The target is a DUF982 domain-containing protein from Alphaproteobacteria.

Target sequence: MIEVNWGETITLYAPKYKKIEHFRTIEKAQYWLRCKWPEMTAQRSEALLKTQLAMDCLIPVGEAKNAFITAAHAAGYSTRTAT

Starting minibinder sequence: SNPIVEEVLAEAREFKRRLIREGAYDDDYALYSRTFDKAVEVLKRHFPGKGIMELVRLARKLPNHLDAIQAELLAEAAAN

A model of the two together, with the target as the first chain:
Amino acid sequence: MIEVNWGETITLYAPKYKKIEHFRTIEKAQYWLRCKWPEMTAQRSEALLKTQLAMDCLIPVGEAKNAFITAAHAAGYSTRTAT
Amino acid sequence: SNPIVEEVLAEAREFKRRLIREGAYDDDYALYSRTFDKAVEVLKRHFPGKGIMELVRLARKLPNHLDAIQAELLAEAAAN
């Protein structure tokens, strides 16, 4: 699958969900927001919009990345960014 | 209802059913990703003159349908 790379990996983790998940691409992040998200928050909806806009080349990839991190924090995840 | 979209979704469903039956995927995202590639392949047959990025943009209009199919088929597999 052809995917848009953030340029770095975002790692989501929380003891509550007993999962560590790594996100290198917008498409994987959007899949998680659609199908694997623990709560239907406003921050999730904003991240869904921004990831779609970034895939359509209407906003910078970094805006979608920041919206995804914000949604993750609102859902109770800790995040780490690695190159 | 668009007959090309119906054919894409029907072929994607059958391909996903085969992957689940054979266990030929590492996780739910891999199952989705391989089925997305199948959808692009079916679109290529209908639009052979289109470039790969245009076909991908067309397939990106289907994720809610592909998600629903996947949820249905995974639930069927868990019940059996």

Every structure and binding outcome here comes from computation, not measurement.

Q: What does the mutation D67E, in the binder's third helix, do?

A: It is predicted to weaken binding. Like the aspartate, E67 forms a salt bridge with target R34 and rests against C35. Elsewhere, binder Y29 gains contact with target E3, but binder D27 comes close to the like charge of target E21. The longer side chain may shift the fit unfavorably. The starting design remains the baseline.

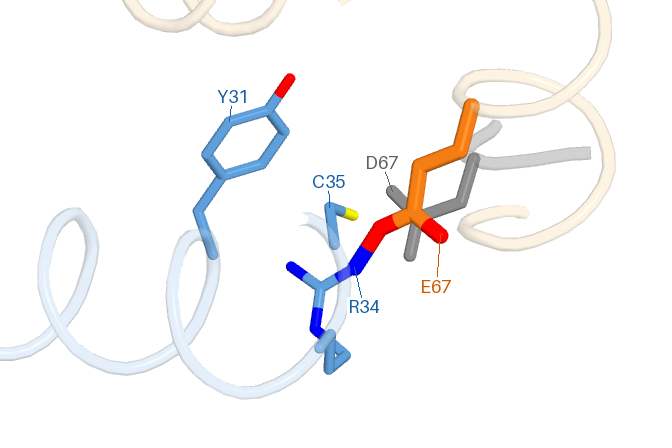
D67E near target Y31, R34 and C35, with the old side chain gray, the new one orange and target residues blue. Dashes in these pictures mark polar contacts in a single prediction; only those that persist from model to model count as bonds in the text.

Q: How does K16M, in the binder's first helix, fare?

A: The modelled interaction gets stronger. Neither lysine nor methionine makes steady contact with the target, so the contacts do not explain the gain. An effect on the binder's own fold is possible. K16M joins the baseline.

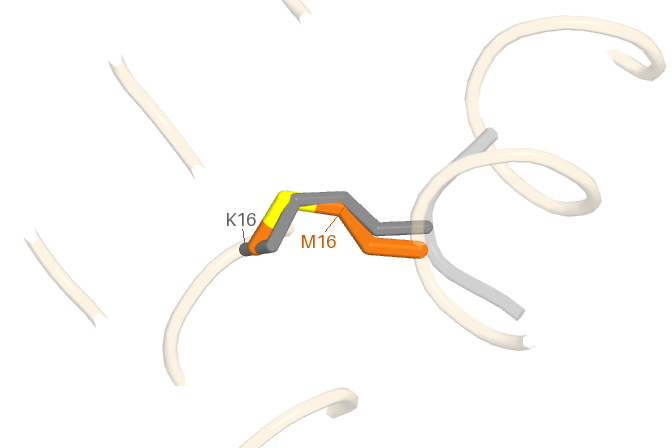
K16M, with no target residue near enough to draw.

Q: What about R34K, in the binder's second helix?

A: Predicted binding is about the same. The mutation trades one positive side chain for another, and neither engages the target consistently. The baseline keeps its arginine.

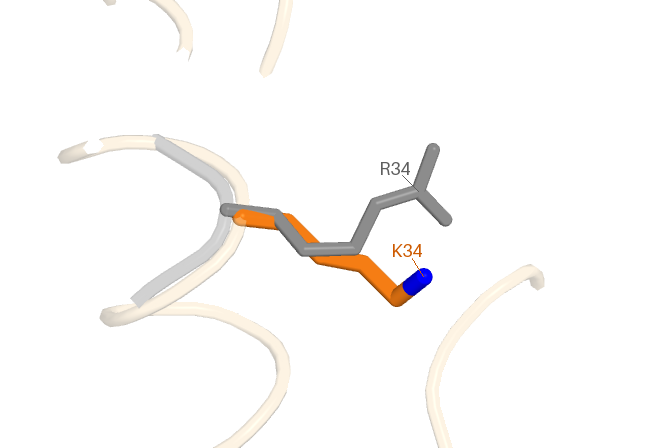
R34K, with no target residue within drawing range.

Q: What comes of D28E/V56I, in the binder's second and third helices?

A: Together they are predicted to diminish binding. E28 keeps the salt bridge to target K36 but no longer lies against that lysine as D28 does. I56 makes fuller contact with target I2, which valine only grazes, while binder M53 loses its contact with I2. Either mutation could be responsible, and neither is kept.

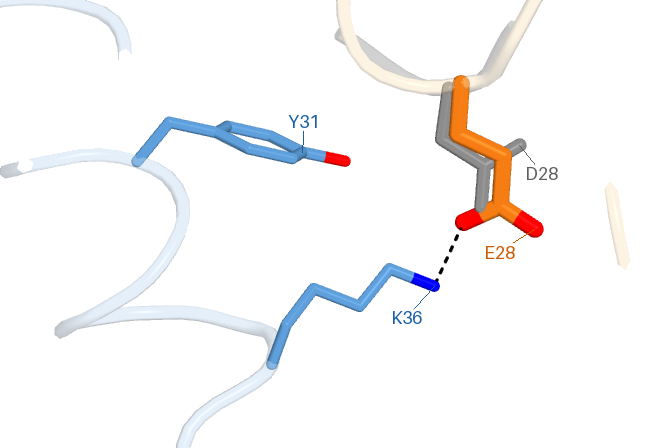
D28E beside target Y31 and K36.

Q: How does the binder respond to S33N, in its second helix?

A: The modelled interaction gets weaker. Serine and asparagine both sit against target M1, so the contacts offer no clear cause. A larger polar group may be less comfortable beside the hydrophobic methionine. S33 stays.

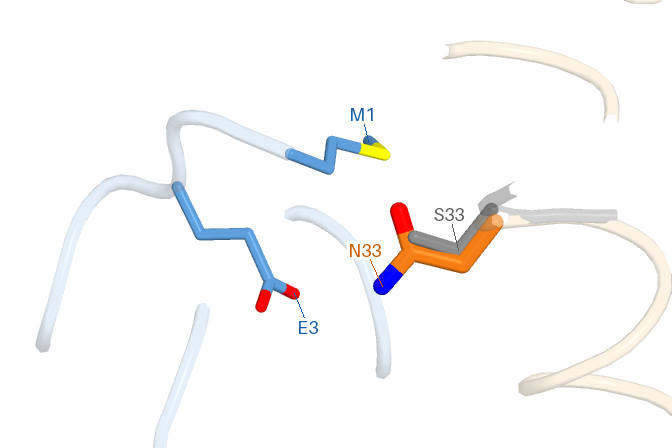
S33N with target M1 and E3.

Q: What happens with D37P/M53L, in the binder's second and third helices?

A: This variant is predicted to weaken binding greatly. P37 still touches target M1 but cannot make the aspartate's hydrogen bond to its backbone, and L53 lacks the methionine's contact with target I2. Binder Y29 also loses its hydrogen bond to the target K28 backbone, Y32 its hydrogen bond to target R34, and S33 its contact with M1. Proline tends to distort helices, which could spread the damage, but the two mutations are not separated here. Both are dropped.

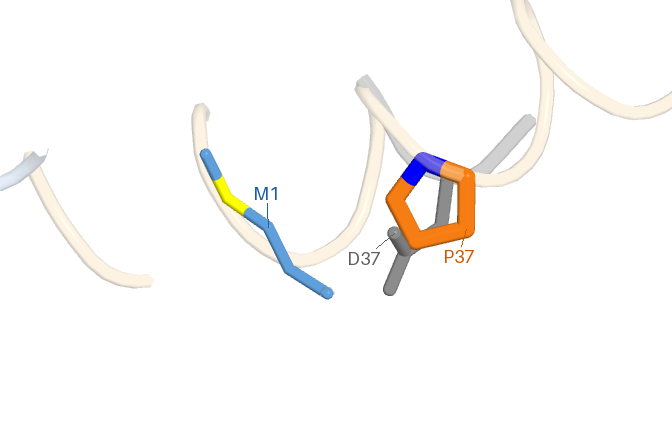
D37P next to target M1.

Q: What is the effect of R60Y, in the binder's third helix?

A: The modelled interaction gets much weaker. In the baseline, R60 forms a salt bridge with target E27, lies against M55 and donates a hydrogen bond to the M55 backbone. Tyrosine keeps the packing and hydrogen-bonds to E27, but loses the charge pairing and the backbone bond. This acidic patch seems to suit arginine's long, positive side chain, which is retained.

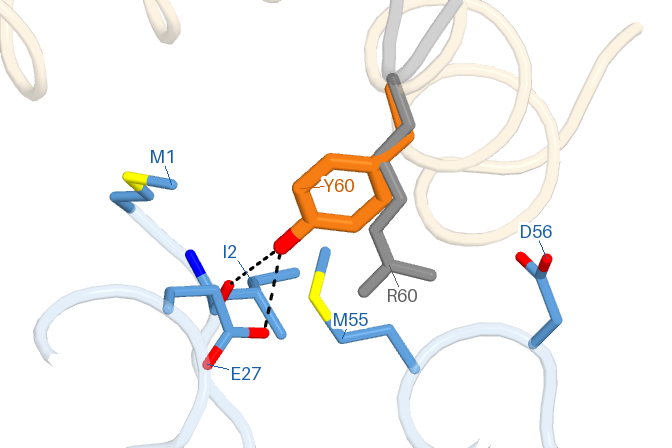
R60Y among target M1, I2, E27, M55 and D56.

Q: How does D67E fare now that the baseline carries K16M?

A: It is predicted to diminish binding sharply. Glutamate again preserves the salt bridge to target R34 and the contact with C35, but binder Y32 loses its hydrogen bond to R34. The extra methylene may disturb the arrangement around that arginine, though the contacts say little about why the loss is so large. D67 stays.

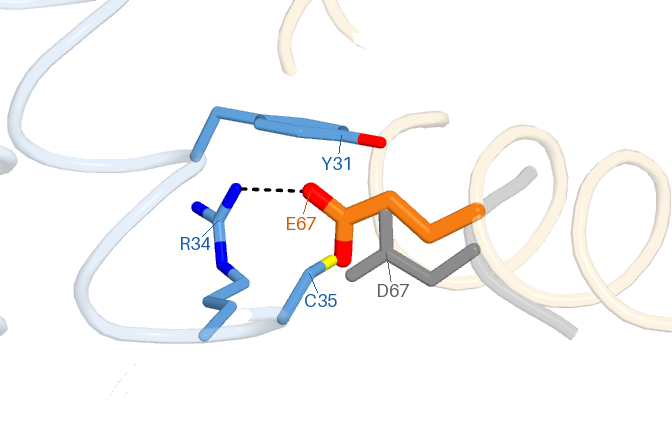
D67E alongside target Y31, R34 and C35.

Q: What does Y32W, in the binder's second helix, bring?

A: The modelled interaction is essentially unchanged. Tyrosine packs against target Y31 and hydrogen-bonds to R34. Tryptophan gives up that bond but touches both Y31 and M1, so its wider hydrophobic surface plausibly makes up the difference. The baseline keeps Y32.

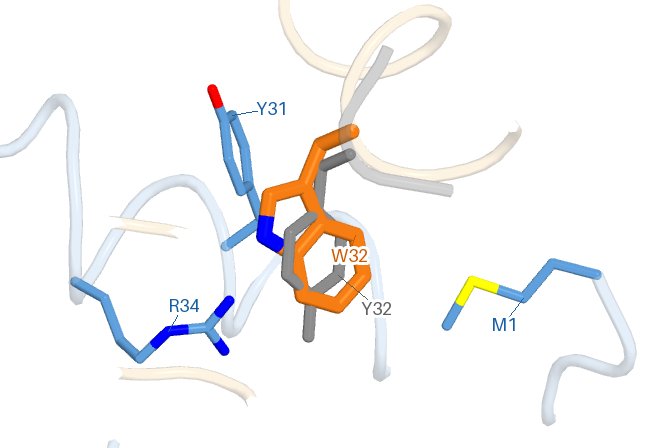
Y32W with target M1, Y31 and R34.

Q: What follows from Y29L, also in the binder's second helix?

A: Predicted binding becomes far weaker. Y29 nestles among target E3, E27, K28 and Y31, with hydrogen bonds to E3 and the K28 backbone. With leucine, the binder has no reliably predicted placement on the target, so no new contacts can be described. Leucine lacks both the ring and the hydroxyl, suggesting that hydrophobicity alone is not enough here. Y29 is retained.

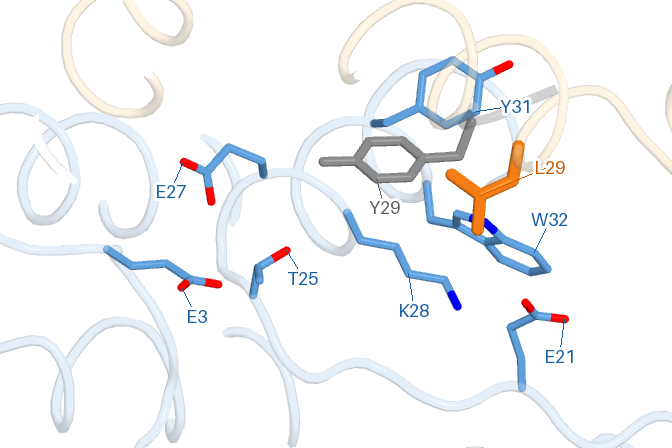
Y29L amid target E3, E21, T25, E27, K28, Y31 and W32.

Q: How does P63A, in the binder's third helix, turn out?

A: It is predicted to boost binding. Proline presses against target R34, whereas alanine only brushes it, so added contact is not the explanation. Alanine may let the helix form more regularly or leave R34 more room. P63A is carried forward with K16M.

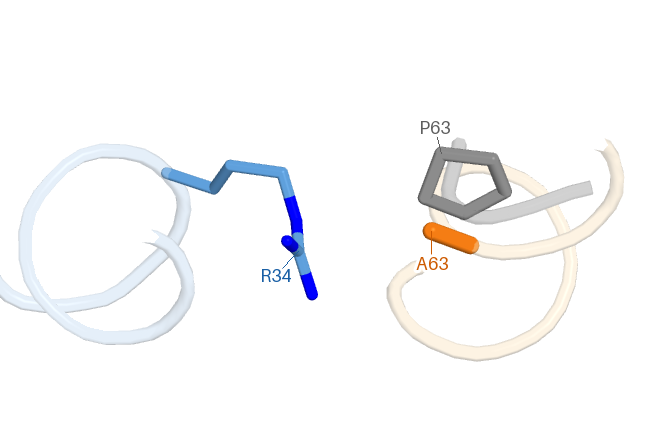
P63A beside target R34.

Q: What does Y29L do on the baseline carrying K16M/P63A?

A: The modelled interaction again gets much weaker. The tyrosine's packing and its hydrogen bonds to target E3 and the K28 backbone give way to a complex whose arrangement is uncertain. The same result on both backgrounds supports reading Y29 as an anchor, and it stays.

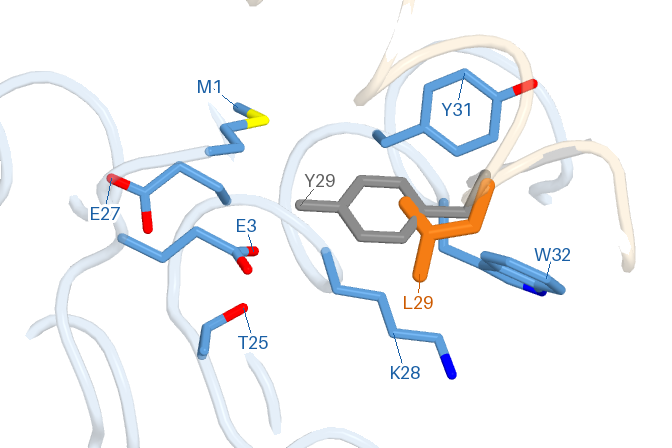
Y29L laid onto the earlier design's pose, with target M1, E3, T25, E27, K28, Y31 and W32.

Q: What is the result of Q70H, in the binder's third helix?

A: It is predicted to weaken binding substantially. Histidine, like glutamine, touches target Y31 and hydrogen-bonds to it. The losses lie elsewhere: binder Y29 gives up its packing against target E3 and its bond to the K28 backbone, and binder R60 its bond to the target M55 backbone. The rigid ring may satisfy Y31 only by nudging the binder out of position. Q70 remains.

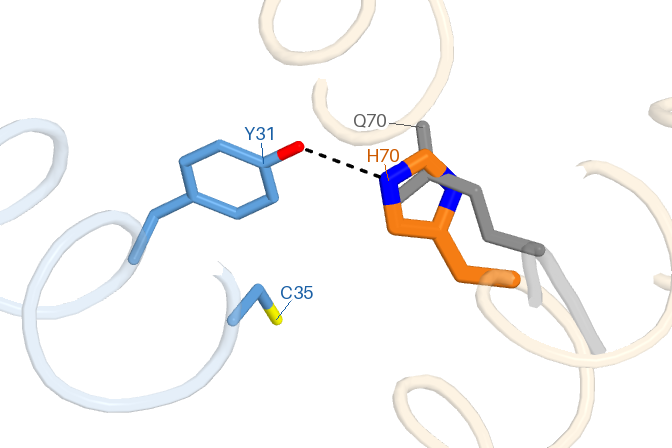
Q70H near target Y31 and C35.

Q: How does I52E/R60K, with both mutations in the binder's third helix, compare?

A: Predicted binding weakens. E52 touches target I2 as isoleucine does, but puts a charge beside a hydrophobic side chain. K60 keeps the salt bridge to target E27 and the contact with M55, yet lacks arginine's hydrogen bond to the M55 backbone. Either change might account for the decline, and the baseline takes neither.

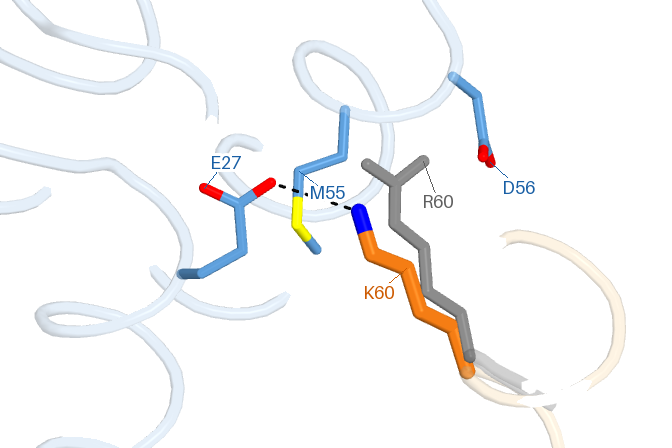
R60K with target E27, M55 and D56.

Q: What does D37P do by itself?

A: It is predicted to diminish binding. Proline again touches target M1 without hydrogen-bonding to its backbone. Binder A63 settles against target R34, but binder I52 and Q70 lose their packing against target I2 and Y31, respectively. The missing bond, helix strain or both could be at work. D37 is kept.

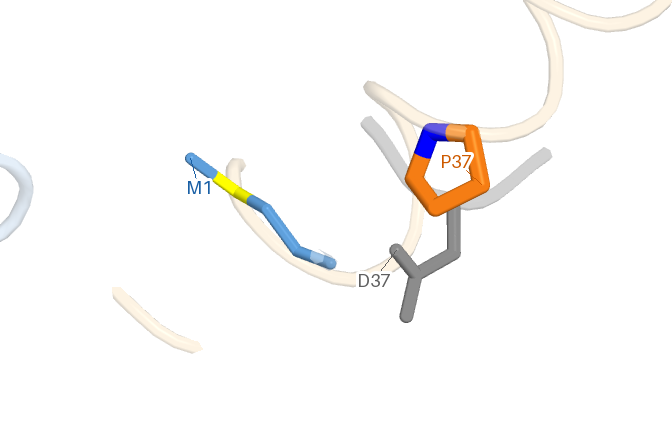
D37P against target M1.

Q: And what about D37L at the same binder position?

A: The modelled interaction gets weaker. Leucine touches target I2 instead of M1 and cannot supply the backbone hydrogen bond. Binder S33 also loses contact with M1, while Y29 loses its packing against target E3 and its bond to the K28 backbone. Since leucine suits helices well, the missing hydrogen bond is the simplest explanation common to both replacements. The baseline is unchanged.

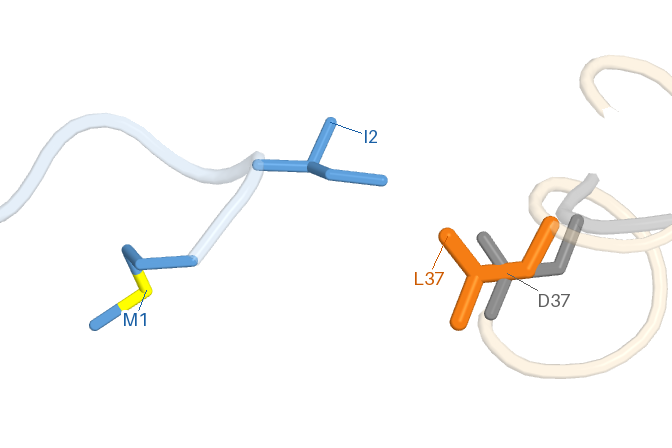
D37L with target M1 and I2.

Q: What happens when D67K reverses a charge in the binder's third helix?

A: Predicted binding holds roughly level. The salt bridge to target R34 gives way to two nearby positive charges, but lysine stretches along target Y31, R34 and C35. Binder N64 now touches and hydrogen-bonds to R34, and Y32 gains contact with target M1. Meanwhile Y32 loses its bond to R34, and binder R60 its packing against target M55. Gains and losses appear to cancel, so the salt bridge seems replaceable. The baseline keeps D67.

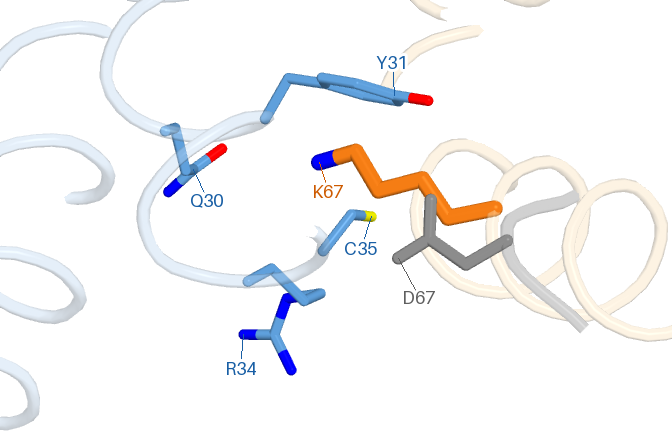
D67K among target Q30, Y31, R34 and C35.

Q: How does Y32E/M53A, in the binder's second and third helices, fare?

A: The pair is predicted to weaken binding severely. In the baseline, Y32 meets target Y31 and R34, and M53 lies against target I2. The variant has no dependable modelled arrangement on the target. Removing an aromatic ring and a long hydrophobic side chain probably costs too much packing, though the share of each is unknown. Neither mutation is adopted.

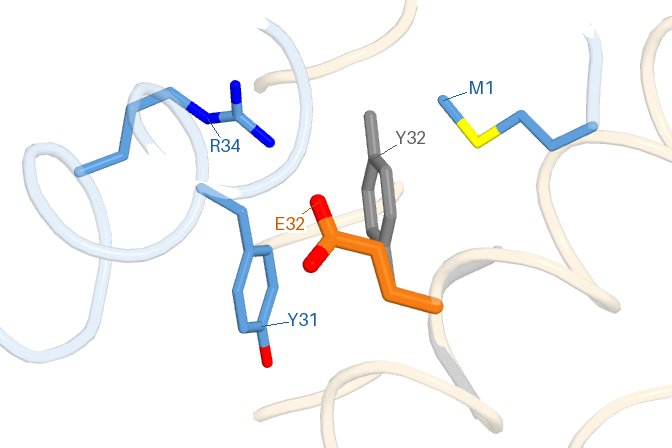
Y32E laid onto the earlier design's pose, with target M1, Y31 and R34.

Q: What comes of F15Y/V56N, in the binder's first and third helices?

A: This variant is predicted to strengthen binding. Binder position 15 has no steady target contact with either ring. Where valine only skims target I2, N56 packs against it and hydrogen-bonds to its backbone. Binder Y29 and Y32 gain contact with target M1 as S33 and D37 lose their packing against it, and binder R60 loses its salt bridge to target E27. The new backbone bond is a plausible source of the gain, but neither mutation is tested alone. Both enter the baseline.

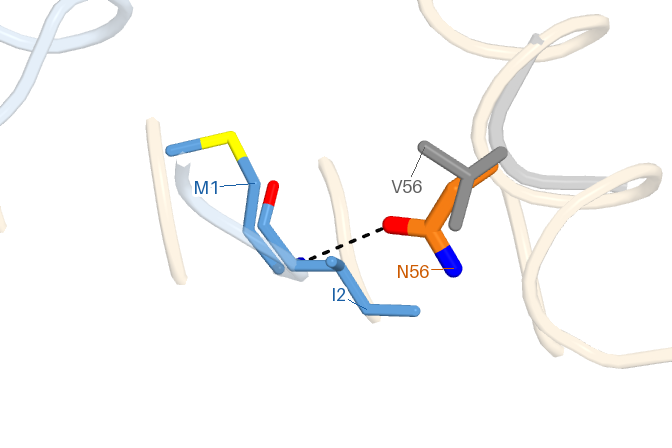
V56N beside target M1 and I2.

The best design overall carries F15Y/K16M/V56N/P63A. It has a confidently modelled interface and is predicted to bind far more strongly than the starting design.

Final sequence: SNPIVEEVLAEAREYMRRLIREGAYDDDYALYSRTFDKAVEVLKRHFPGKGIMELNRLARKLANHLDAIQAELLAEAAAN

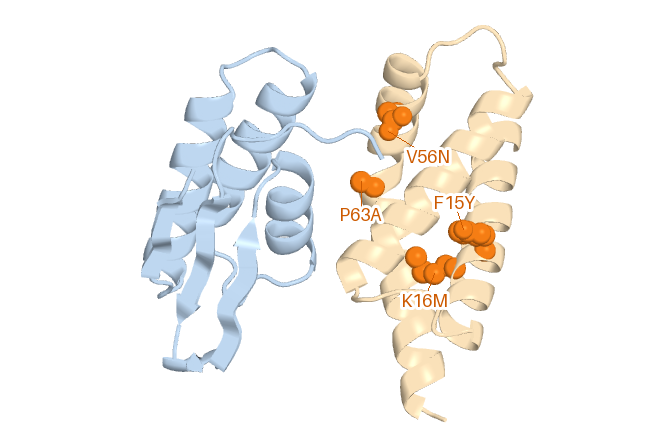
The whole final complex, with the target pale blue, the binder pale orange and side chains that differ from the start as orange spheres.

The predictions favor a binder that holds this target with its second and third helices. Tyrosine at binder position 29 is the clearest anchor, packing against target M1, E27, K28 and Y31 and hydrogen-bonding to E3 and the K28 backbone. Position 32 accepts either tyrosine or tryptophan against target Y31.

At the target's N-terminus, the favored pattern combines hydrophobic cover with hydrogen bonds to the backbone. Binder F36 covers M1, and I52 and M53 cover I2. Binder D37 bonds to the M1 backbone, and N56, favored together with Y15, bonds to that of I2.

Binder position 60 does best with arginine, which in the final model bonds to the target M55 backbone and pairs with target D56. Binder D28 pairs with target K36, flexible Q70 bonds to target Y31, and D67 pairs with target R34, although lysine does about as well there. Alanine is favored over proline at 63, as is methionine over lysine at 16, away from the interface.

The predictions argue against leucine at 29, asparagine at 33, proline or leucine at 37, tyrosine at 60, glutamate at 67 and histidine at 70. Even a substitution that preserves its own contacts can weaken the modelled interaction, so it is worth checking what happens across the rest of the interface.